Designing a minibinder for an acidic helical surface

How does a small protein hold on to a surface crowded with negative charge? Carboxylates are comfortable in water, and covering them has a cost that new interactions must repay. That was the problem posed by a phosphate transport regulator from Pseudomonadota, whose helices displayed aspartates and glutamates around a few nonpolar side chains. All structures and binding effects here were computed rather than measured, and they may be mistaken.

The target sequence: MFSSLMPNRSEFFELLTAHSEQVVAGANATLRLINGLGDAGANLSVLVDEVNQHEQTGDQIKAKVIGRLHQSFTTPINRDQIHALISDLDMTLNILQSVANAVGMYSIKQSTVEAREMAALSADACLRLNRAVAALGDKSRGAETLNLCKEIEEIESKADKIQHKAITALFQDGANIWQTMKLREFYSLQEAVLDSCQEAAKMIEEILIENS

The starting minibinder, of 72 residues: FKEKLIELLQKVLDSGEADPELLKEIKDFNLENMDYNQAKVGYVKIRKYMRKGEDKKMLKWIKEFVEVLRAQ

Predicted starting complex, target first:
Amino acid sequence: MFSSLMPNRSEFFELLTAHSEQVVAGANATLRLINGLGDAGANLSVLVDEVNQHEQTGDQIKAKVIGRLHQSFTTPINRDQIHALISDLDMTLNILQSVANAVGMYSIKQSTVEAREMAALSADACLRLNRAVAALGDKSRGAETLNLCKEIEEIESKADKIQHKAITALFQDGANIWQTMKLREFYSLQEAVLDSCQEAAKMIEEILIENS
Amino acid sequence: FKEKLIELLQKVLDSGEADPELLKEIKDFNLENMDYNQAKVGYVKIRKYMRKGEDKKMLKWIKEFVEVLRAQ
């Protein structure tokens, strides 16, 4: 009833924040999955199911955002930017789901140091993305939001370097061609999570510039 | 993701700013051999390079990616 009288507390910012919470949860479940590879007591299927459930919830939240965009006469920020941001958040969660499913699909039985480092960086970036989204609807937190976006860029830069290191290590092992191709593709999926986080962060920066 | 990647590549072609080598690689791109995960990686990478204006890096990435798809 009174939500239309409080412009900085629109349902759009709440839904965007709710989606980014699923991104964090998906990243943390993926991190636990990757850290648990090679452990006889690990519950791999349970962790993959957790990521799948978070992706399903994220998809439902995205559908709500899109539906609200069609129903709303006015929005707190540009409609195209709301649509772009929810799309980038959902893309990040979708790629996390792909990383989790690739464990089985590519028969990855043990994690490498680099895969664990990449998963940790992904969780770090997703947490900062959630915090930036949560701060987005509060104009007094603009400096905080920009700093979080800068931290995401720094994390993505670290991930680029780790991916390069991981690929170099693959050629030094002398592994068969199929194993090398599978791990290279797996690392590319992990790095794509970070790239997607950076795309979302750049959208957040644009939103701040246009609304400050 | 495959449809989103196709749309993005069409934007590159329509811009007229891509060099002839990039246009040739995009036209030769065999999108039917691409699996779901490859499409996601490709979409995000090309979107990033387009945002940064890094056309040479984008061409290099496309060439390597097409070679992977052709080997499948």

The binder began with its third helix against the target. Its Lys45, Arg47, Lys48 and Arg51 formed salt bridges, Asn37 and Lys40 made hydrogen bonds, and Val41, Tyr43 and Val44 supplied packing. In each trial, a script made swaps in the template, meaning the best binder so far, and the variant was compared with that template.

1. Lys40Thr, Lys48Asn and Arg51Leu were predicted to destabilize the complex greatly. Binder Lys40 had hydrogen-bonded to the target's Asn94 and Ser98, Lys48 had paired with its Glu156, Asp160 and Asp195, and Arg51 with its Glu199. The variant could not be placed reliably, plausibly because so much positive charge had gone.

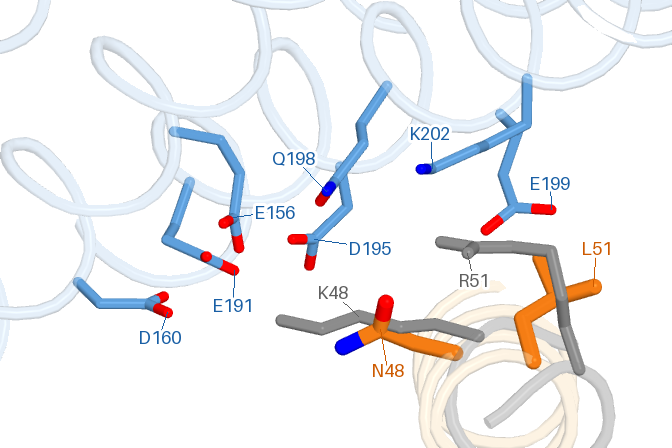
Lys48Asn and Arg51Leu are laid onto the template's pose near target Glu156, Asp195 and Glu199, with old side chains gray, new ones orange and target residues blue. Dashes in these pictures mark polar contacts in a single prediction; only those that persist from model to model count as bonds in the text.

2. With Asn37Met, Lys40Thr and Lys45Asn, the design was expected to be a weaker binder. The methionine traded hydrogen bonds to target Ser98 and Tyr106 for broader packing, while the threonine kept Lys40's hydrogen-bond partners. Binder Asn45 lost the salt bridges to target Glu191 and Asp195, and the pose shifted. Added packing apparently could not repay the polar losses.

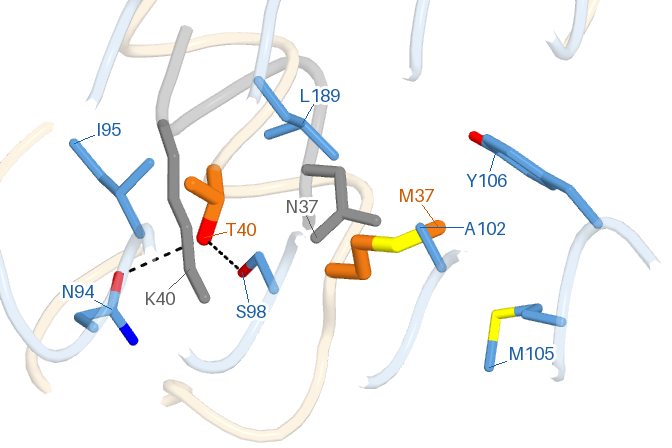
Asn37Met and Lys40Thr appear with target Asn94, Ser98, Tyr106 and Leu189.

3. Val44Leu and Arg51Thr gave what was expected to be a much weaker binder. The valine had rested against target Met91 and Asp195, and the arginine had paired with target Glu199. No dependable pose emerged, so altered packing could not be separated from the lost charge.

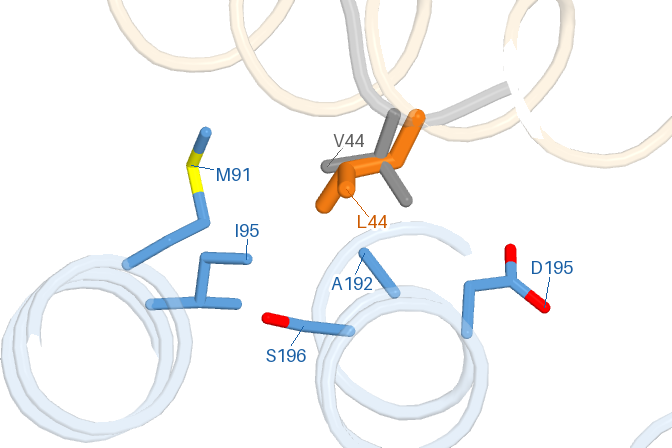
Val44Leu is shown among target Met91, Ile95, Ala192 and Asp195.

4. For Lys45Gln with Gln72Ile, the prediction was a sharply destabilized complex. Binder Gln72 had only grazed the target, whereas Lys45 had bridged to its Glu191 and Asp195. Glutamine can hydrogen-bond but carries no charge, which made that swap the likelier cause, although the variant's placement was uncertain.

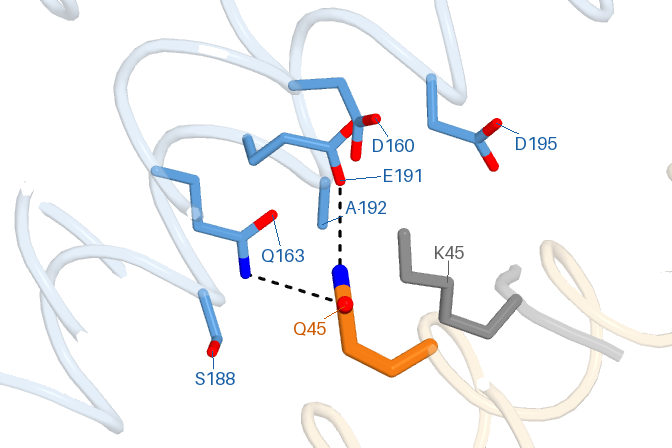
Lys45Gln is shown near target Ser188, Glu191 and Asp195.

5. Tyr36Arg, Tyr43His and Arg47Ala were predicted to destabilize the complex. Binder position 36 made no lasting contact either way, and the histidine still lay against target Met91. Alanine, however, could not replace Arg47's salt bridges to target Asp88 and Glu199. An arginine added away from the contacts seemed no substitute for a paired one.

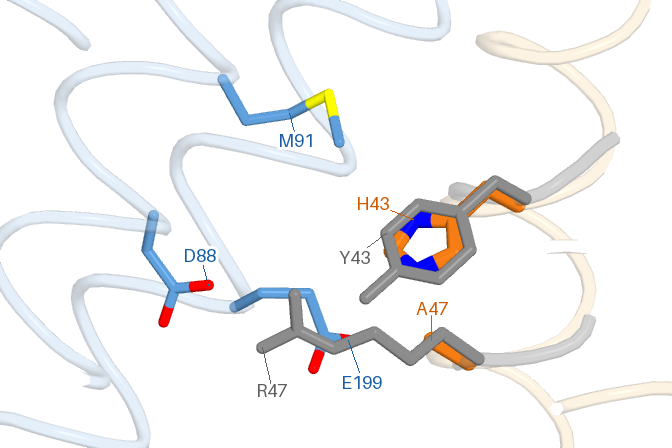
Arg47Ala and Tyr43His appear beside target Asp88, Met91 and Glu199.

6. Leu31Ser, Tyr36Thr and Glu64Lys were expected to make a stronger binder, and all three entered the template. None of these positions touched the target steadily, before or after. Elsewhere, binder Val44 gained packing against target Ser196, and binder Asp35 no longer sat near target Glu185. A more positive overall charge may have helped, but the contacts singled out no swap.

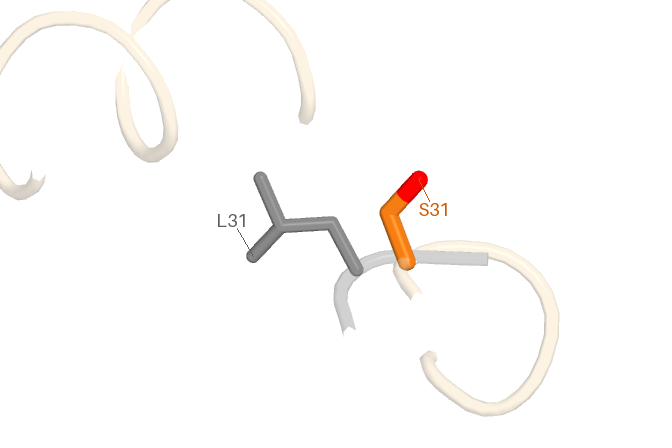
Leu31Ser is shown with no target residue near enough to draw.

7. Val41Thr, Tyr43Phe and Arg47Asn were predicted to destabilize the complex severely. The phenylalanine preserved packing against target Met91, but the polar threonine only brushed target Leu189, where valine had rested. The asparagine gave up the salt bridges to target Asp88 and Glu199. Lost packing and lost charge probably both contributed.

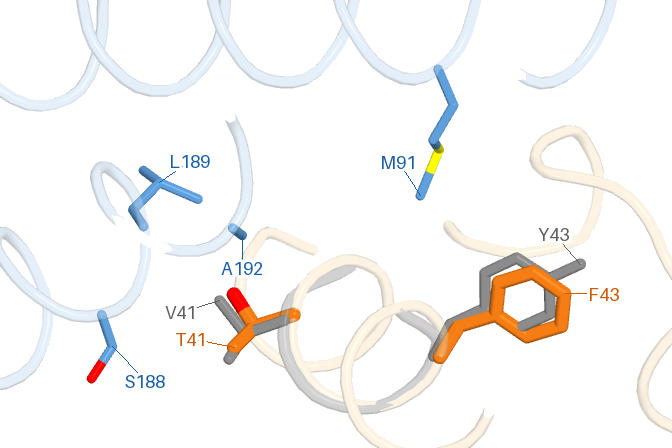
Val41Thr and Tyr43Phe appear with target Met91, Leu189 and Ala192.

8. The variant carrying Lys48Glu and Arg51Gln was expected to be a far weaker binder. The old side chains had formed salt bridges with target Glu156, Asp195 and Glu199. No reliable pose was found, but reversing one charge and removing another presumably turned attraction into repulsion.

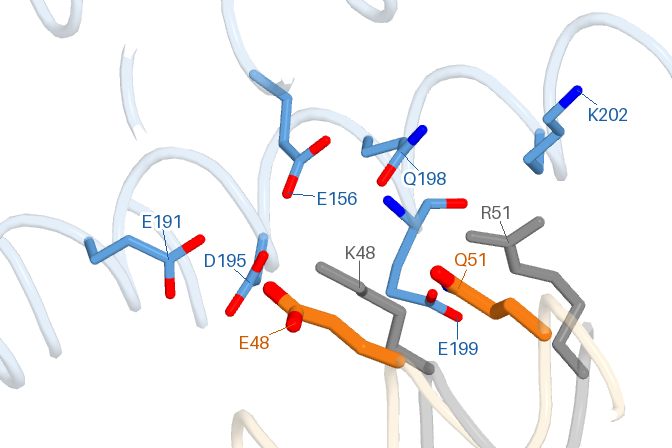
Lys48Glu and Arg51Gln are laid onto the template's pose near target Glu156, Asp195 and Glu199.

9. Together, Asn37Asp, Val44Arg and Arg51Glu were predicted to destabilize the complex greatly. The asparagine had hydrogen-bonded to target Ser98 and Tyr106, the valine had sat against target Asp195 and Ser196, and Arg51 had paired with target Glu199. The new carboxylates may have been repelled, though without a trustworthy pose the cause stayed open.

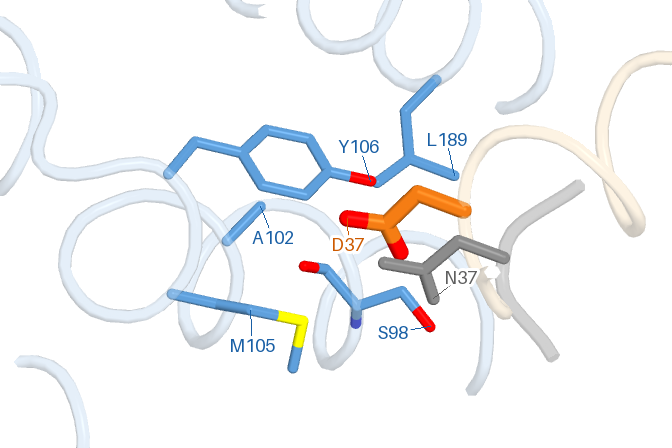
Asn37Asp is laid onto the template's pose beside target Ser98, Tyr106 and Leu189.

10. Lys48Glu and Val68Ser were expected to yield a much weaker binder. Binder position 68, in the fourth helix, had no steady target contact in either form. Where lysine had paired with target Glu156 and Asp195, glutamate now faced those acids and target Glu191. Repulsion was the natural reading, although an effect of the serine on the fold could not be excluded.

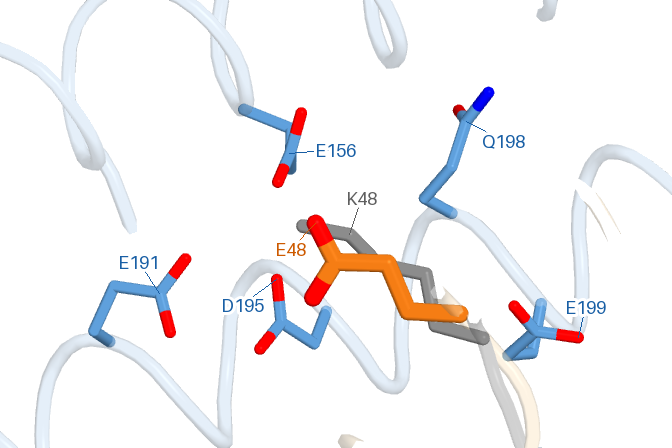
Lys48Glu is shown with target Glu156, Glu191 and Asp195.

11. With Ile46Ala, Met58Arg and Trp61Thr, the complex was predicted to be destabilized. None of these positions held a lasting target contact, and binder Lys27 and Ser31 actually gained interactions with target Glu206 and Asp90. The contacts thus did not explain the result; removing bulky nonpolar side chains may have loosened the binder's own core.

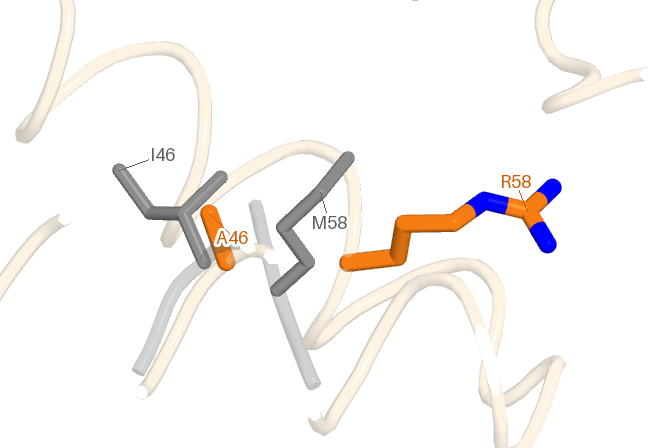
Ile46Ala and Met58Arg appear with no target residue close enough to draw.

12. Asn30Ser and Phe65Leu left the predicted stability about the same, and neither was kept. Neither position engaged the target steadily, before or after. A salt bridge appeared between binder Glu32 and target Lys62, with no evident net benefit.

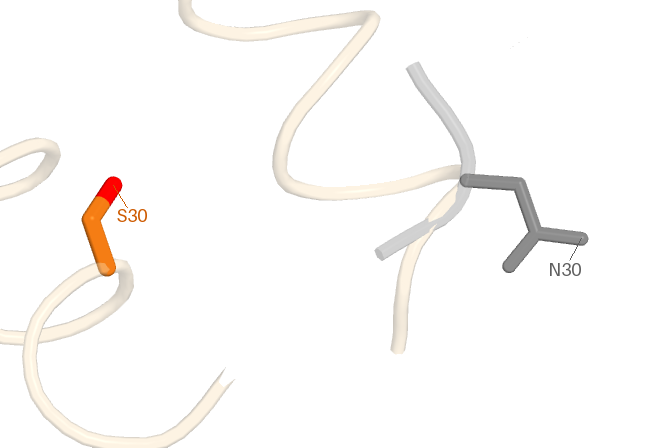
Asn30Ser is shown with the old binder laid onto the new pose and no target residue in range.

13. Val41Ile, Lys45His and Lys48Tyr were expected to produce a far weaker binder. The valine had leaned on target Leu189, and the lysines had engaged target Glu156, Glu191 and Asp195. The variant had no convincing pose. Largely uncharged rings were probably poor replacements for flexible, positive side chains among those acids.

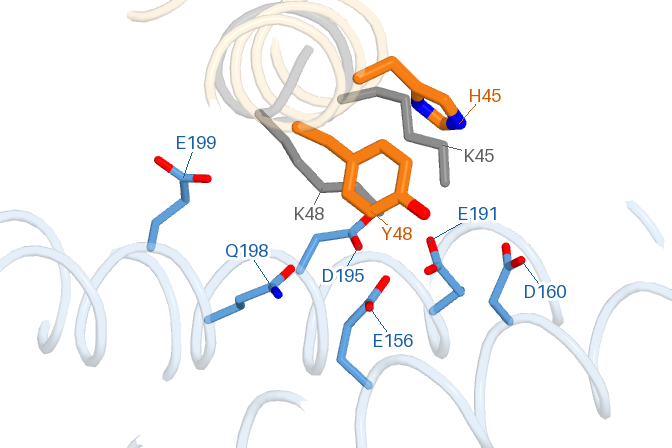
Lys48Tyr and Lys45His are laid onto the template's pose near target Glu156, Glu191 and Asp195.

14. Asp28Gly and Asn30Ser were predicted to stabilize the complex, and both were carried forward. The new loop residues only skimmed the target, but neighboring binder Lys27 now reached target Met203 and Glu206, and binder Ser31 hydrogen-bonded to target Asp90. Since Asn30Ser had brought no gain alongside Phe65Leu, removing the aspartate seemed the likelier help, perhaps by letting the loop approach the acidic surface.

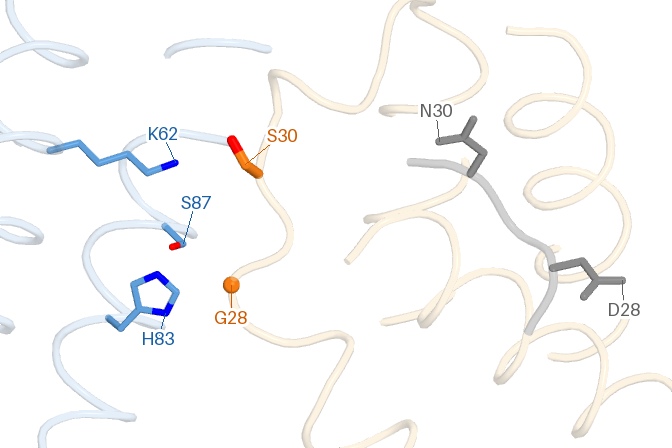
Asn30Ser and Asp28Gly appear near target Lys62, His83 and Ser87, with the old binder laid onto the new pose.

15. After Gly28Lys, Val41Ile and Val44Trp, the design was expected to bind about as well, so the template stood. The isoleucine retained packing against target Leu189, and the tryptophan spread across target Met91, Ile95, Ser196 and Glu199. Binder Lys28 found no steady partner, the loop lost its recent contacts, and binder Glu32 approached target Asp59 and Asp90. Gains and losses may have cancelled.

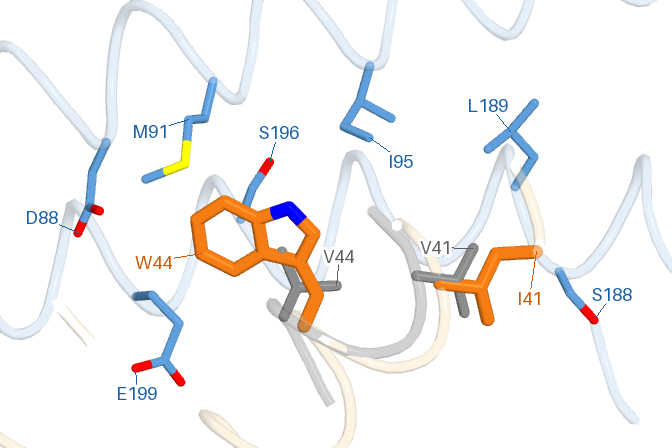
Val44Trp and Val41Ile are shown among target Met91, Ile95, Leu189 and Ser196.

16. Asn37Glu, Tyr43Phe and Lys48Arg were predicted to destabilize the complex greatly. The glutamate kept a hydrogen bond to target Ser98 but lost that to Tyr106, while the phenylalanine stayed against target Met91. The arginine preserved the salt bridges and added target Asp160, although a backbone hydrogen bond with target Glu199 disappeared. These modest changes did not readily explain so large an effect.

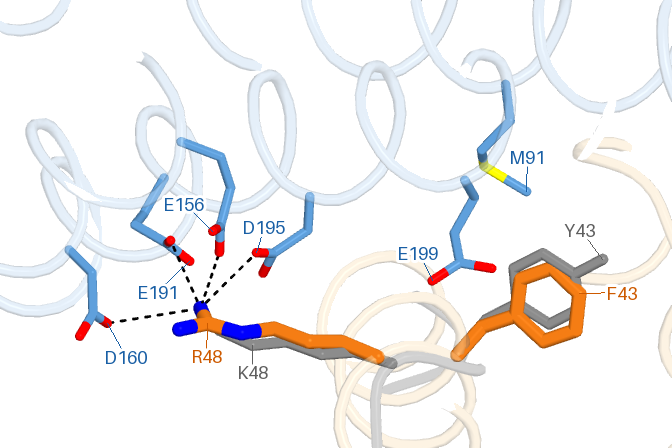
Lys48Arg and Tyr43Phe appear with target Met91, Glu156, Asp160 and Asp195.

17. Lys40Tyr with Lys48Gln was expected to make a much weaker binder. Binder Lys40 had hydrogen-bonded to target Asn94 and Ser98, and Lys48 had paired with target Glu156, Glu191 and Asp195. The variant could not be positioned with confidence. Lost charge was again a plausible cause, possibly compounded by the bulky ring.

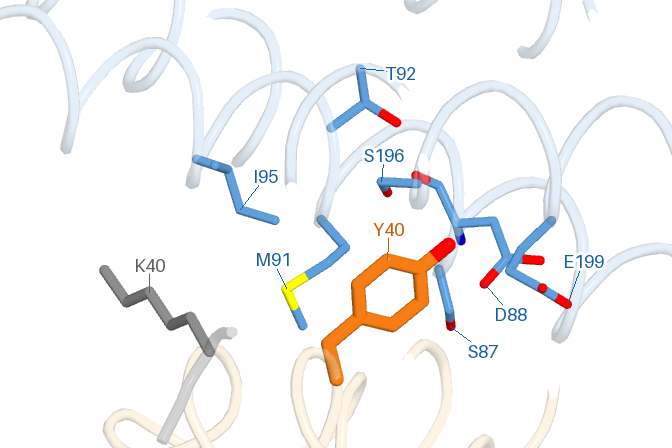
Lys40Tyr is laid onto the template's pose near target Asp88, Met91 and Ile95.

18. Lys27Arg, Glu32Asp and Gln72Glu were predicted to stabilize the complex, and they joined the template. The arginine kept the contacts with target Met203 and Glu206, adding a salt bridge to target Asp80 and packing against Ala84. Binder Asp32 paired with target Lys62 despite nearby target Asp59, while binder Glu72 stayed unengaged. The loop also gained backbone hydrogen bonds with target Ser87 and Asp90. Its closer fit apparently outweighed the hydrogen bonds lost from binder Asn37 to target Tyr106 and from binder Lys40 to target Ser98.

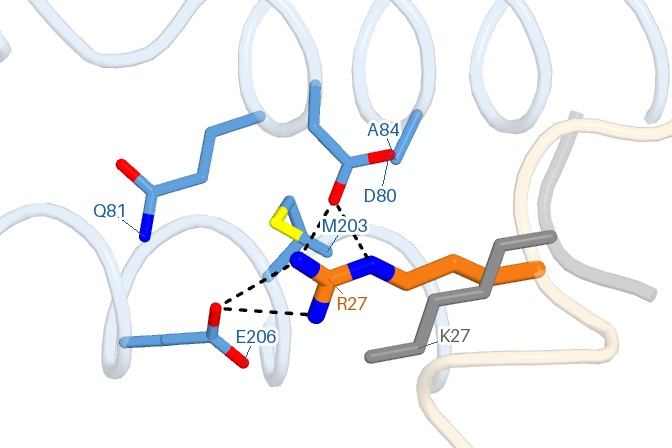
Lys27Arg is shown with target Asp80, Ala84, Met203 and Glu206.

The best design overall came from trial 18 and was expected to be a far stronger binder than the start. It carried Lys27Arg, Asp28Gly, Asn30Ser, Leu31Ser, Glu32Asp, Tyr36Thr, Glu64Lys and Gln72Glu, and its interface was modelled with confidence.

Its sequence: FKEKLIELLQKVLDSGEADPELLKEIRGFSSDNMDTNQAKVGYVKIRKYMRKGEDKKMLKWIKKFVEVLRAE

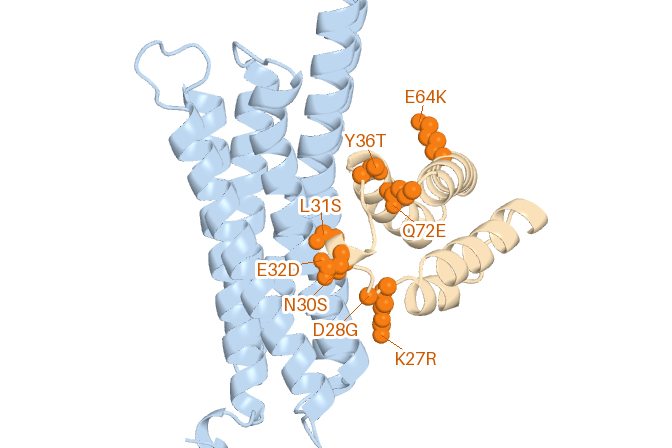
The whole final complex is shown with the target pale blue, the binder pale orange and side chains that differ from the start as orange spheres.

What, then, did this target want? The predictions favored a helix with positive side chains placed directly against the acids: binder Lys45 at target Glu191 and Asp195, Lys48 at those and target Glu156 and Asp160, Arg47 at target Asp88 and Glu199, and Arg51 at that same glutamate. Beside them, binder Asn37 and Lys40 offered hydrogen bonds to target Ser98 and Asn94. Packing came from nonpolar binder residues at 41 and 44, where larger ones were tolerated in one combination, and from a ring at 43 against target Met91.

The predicted gains came with changes outside that helix, mostly in the preceding loop, though no swap was tested alone. There the models favored an arginine at binder position 27 spanning target Asp80 and Glu206, small uncharged residues at 28, 30 and 31, and an aspartate at 32 facing target Lys62. They disfavored combinations that neutralized or reversed the helix's positive charges, put an acid at binder position 37, or stripped several bulky nonpolar residues from the binder's helices at once.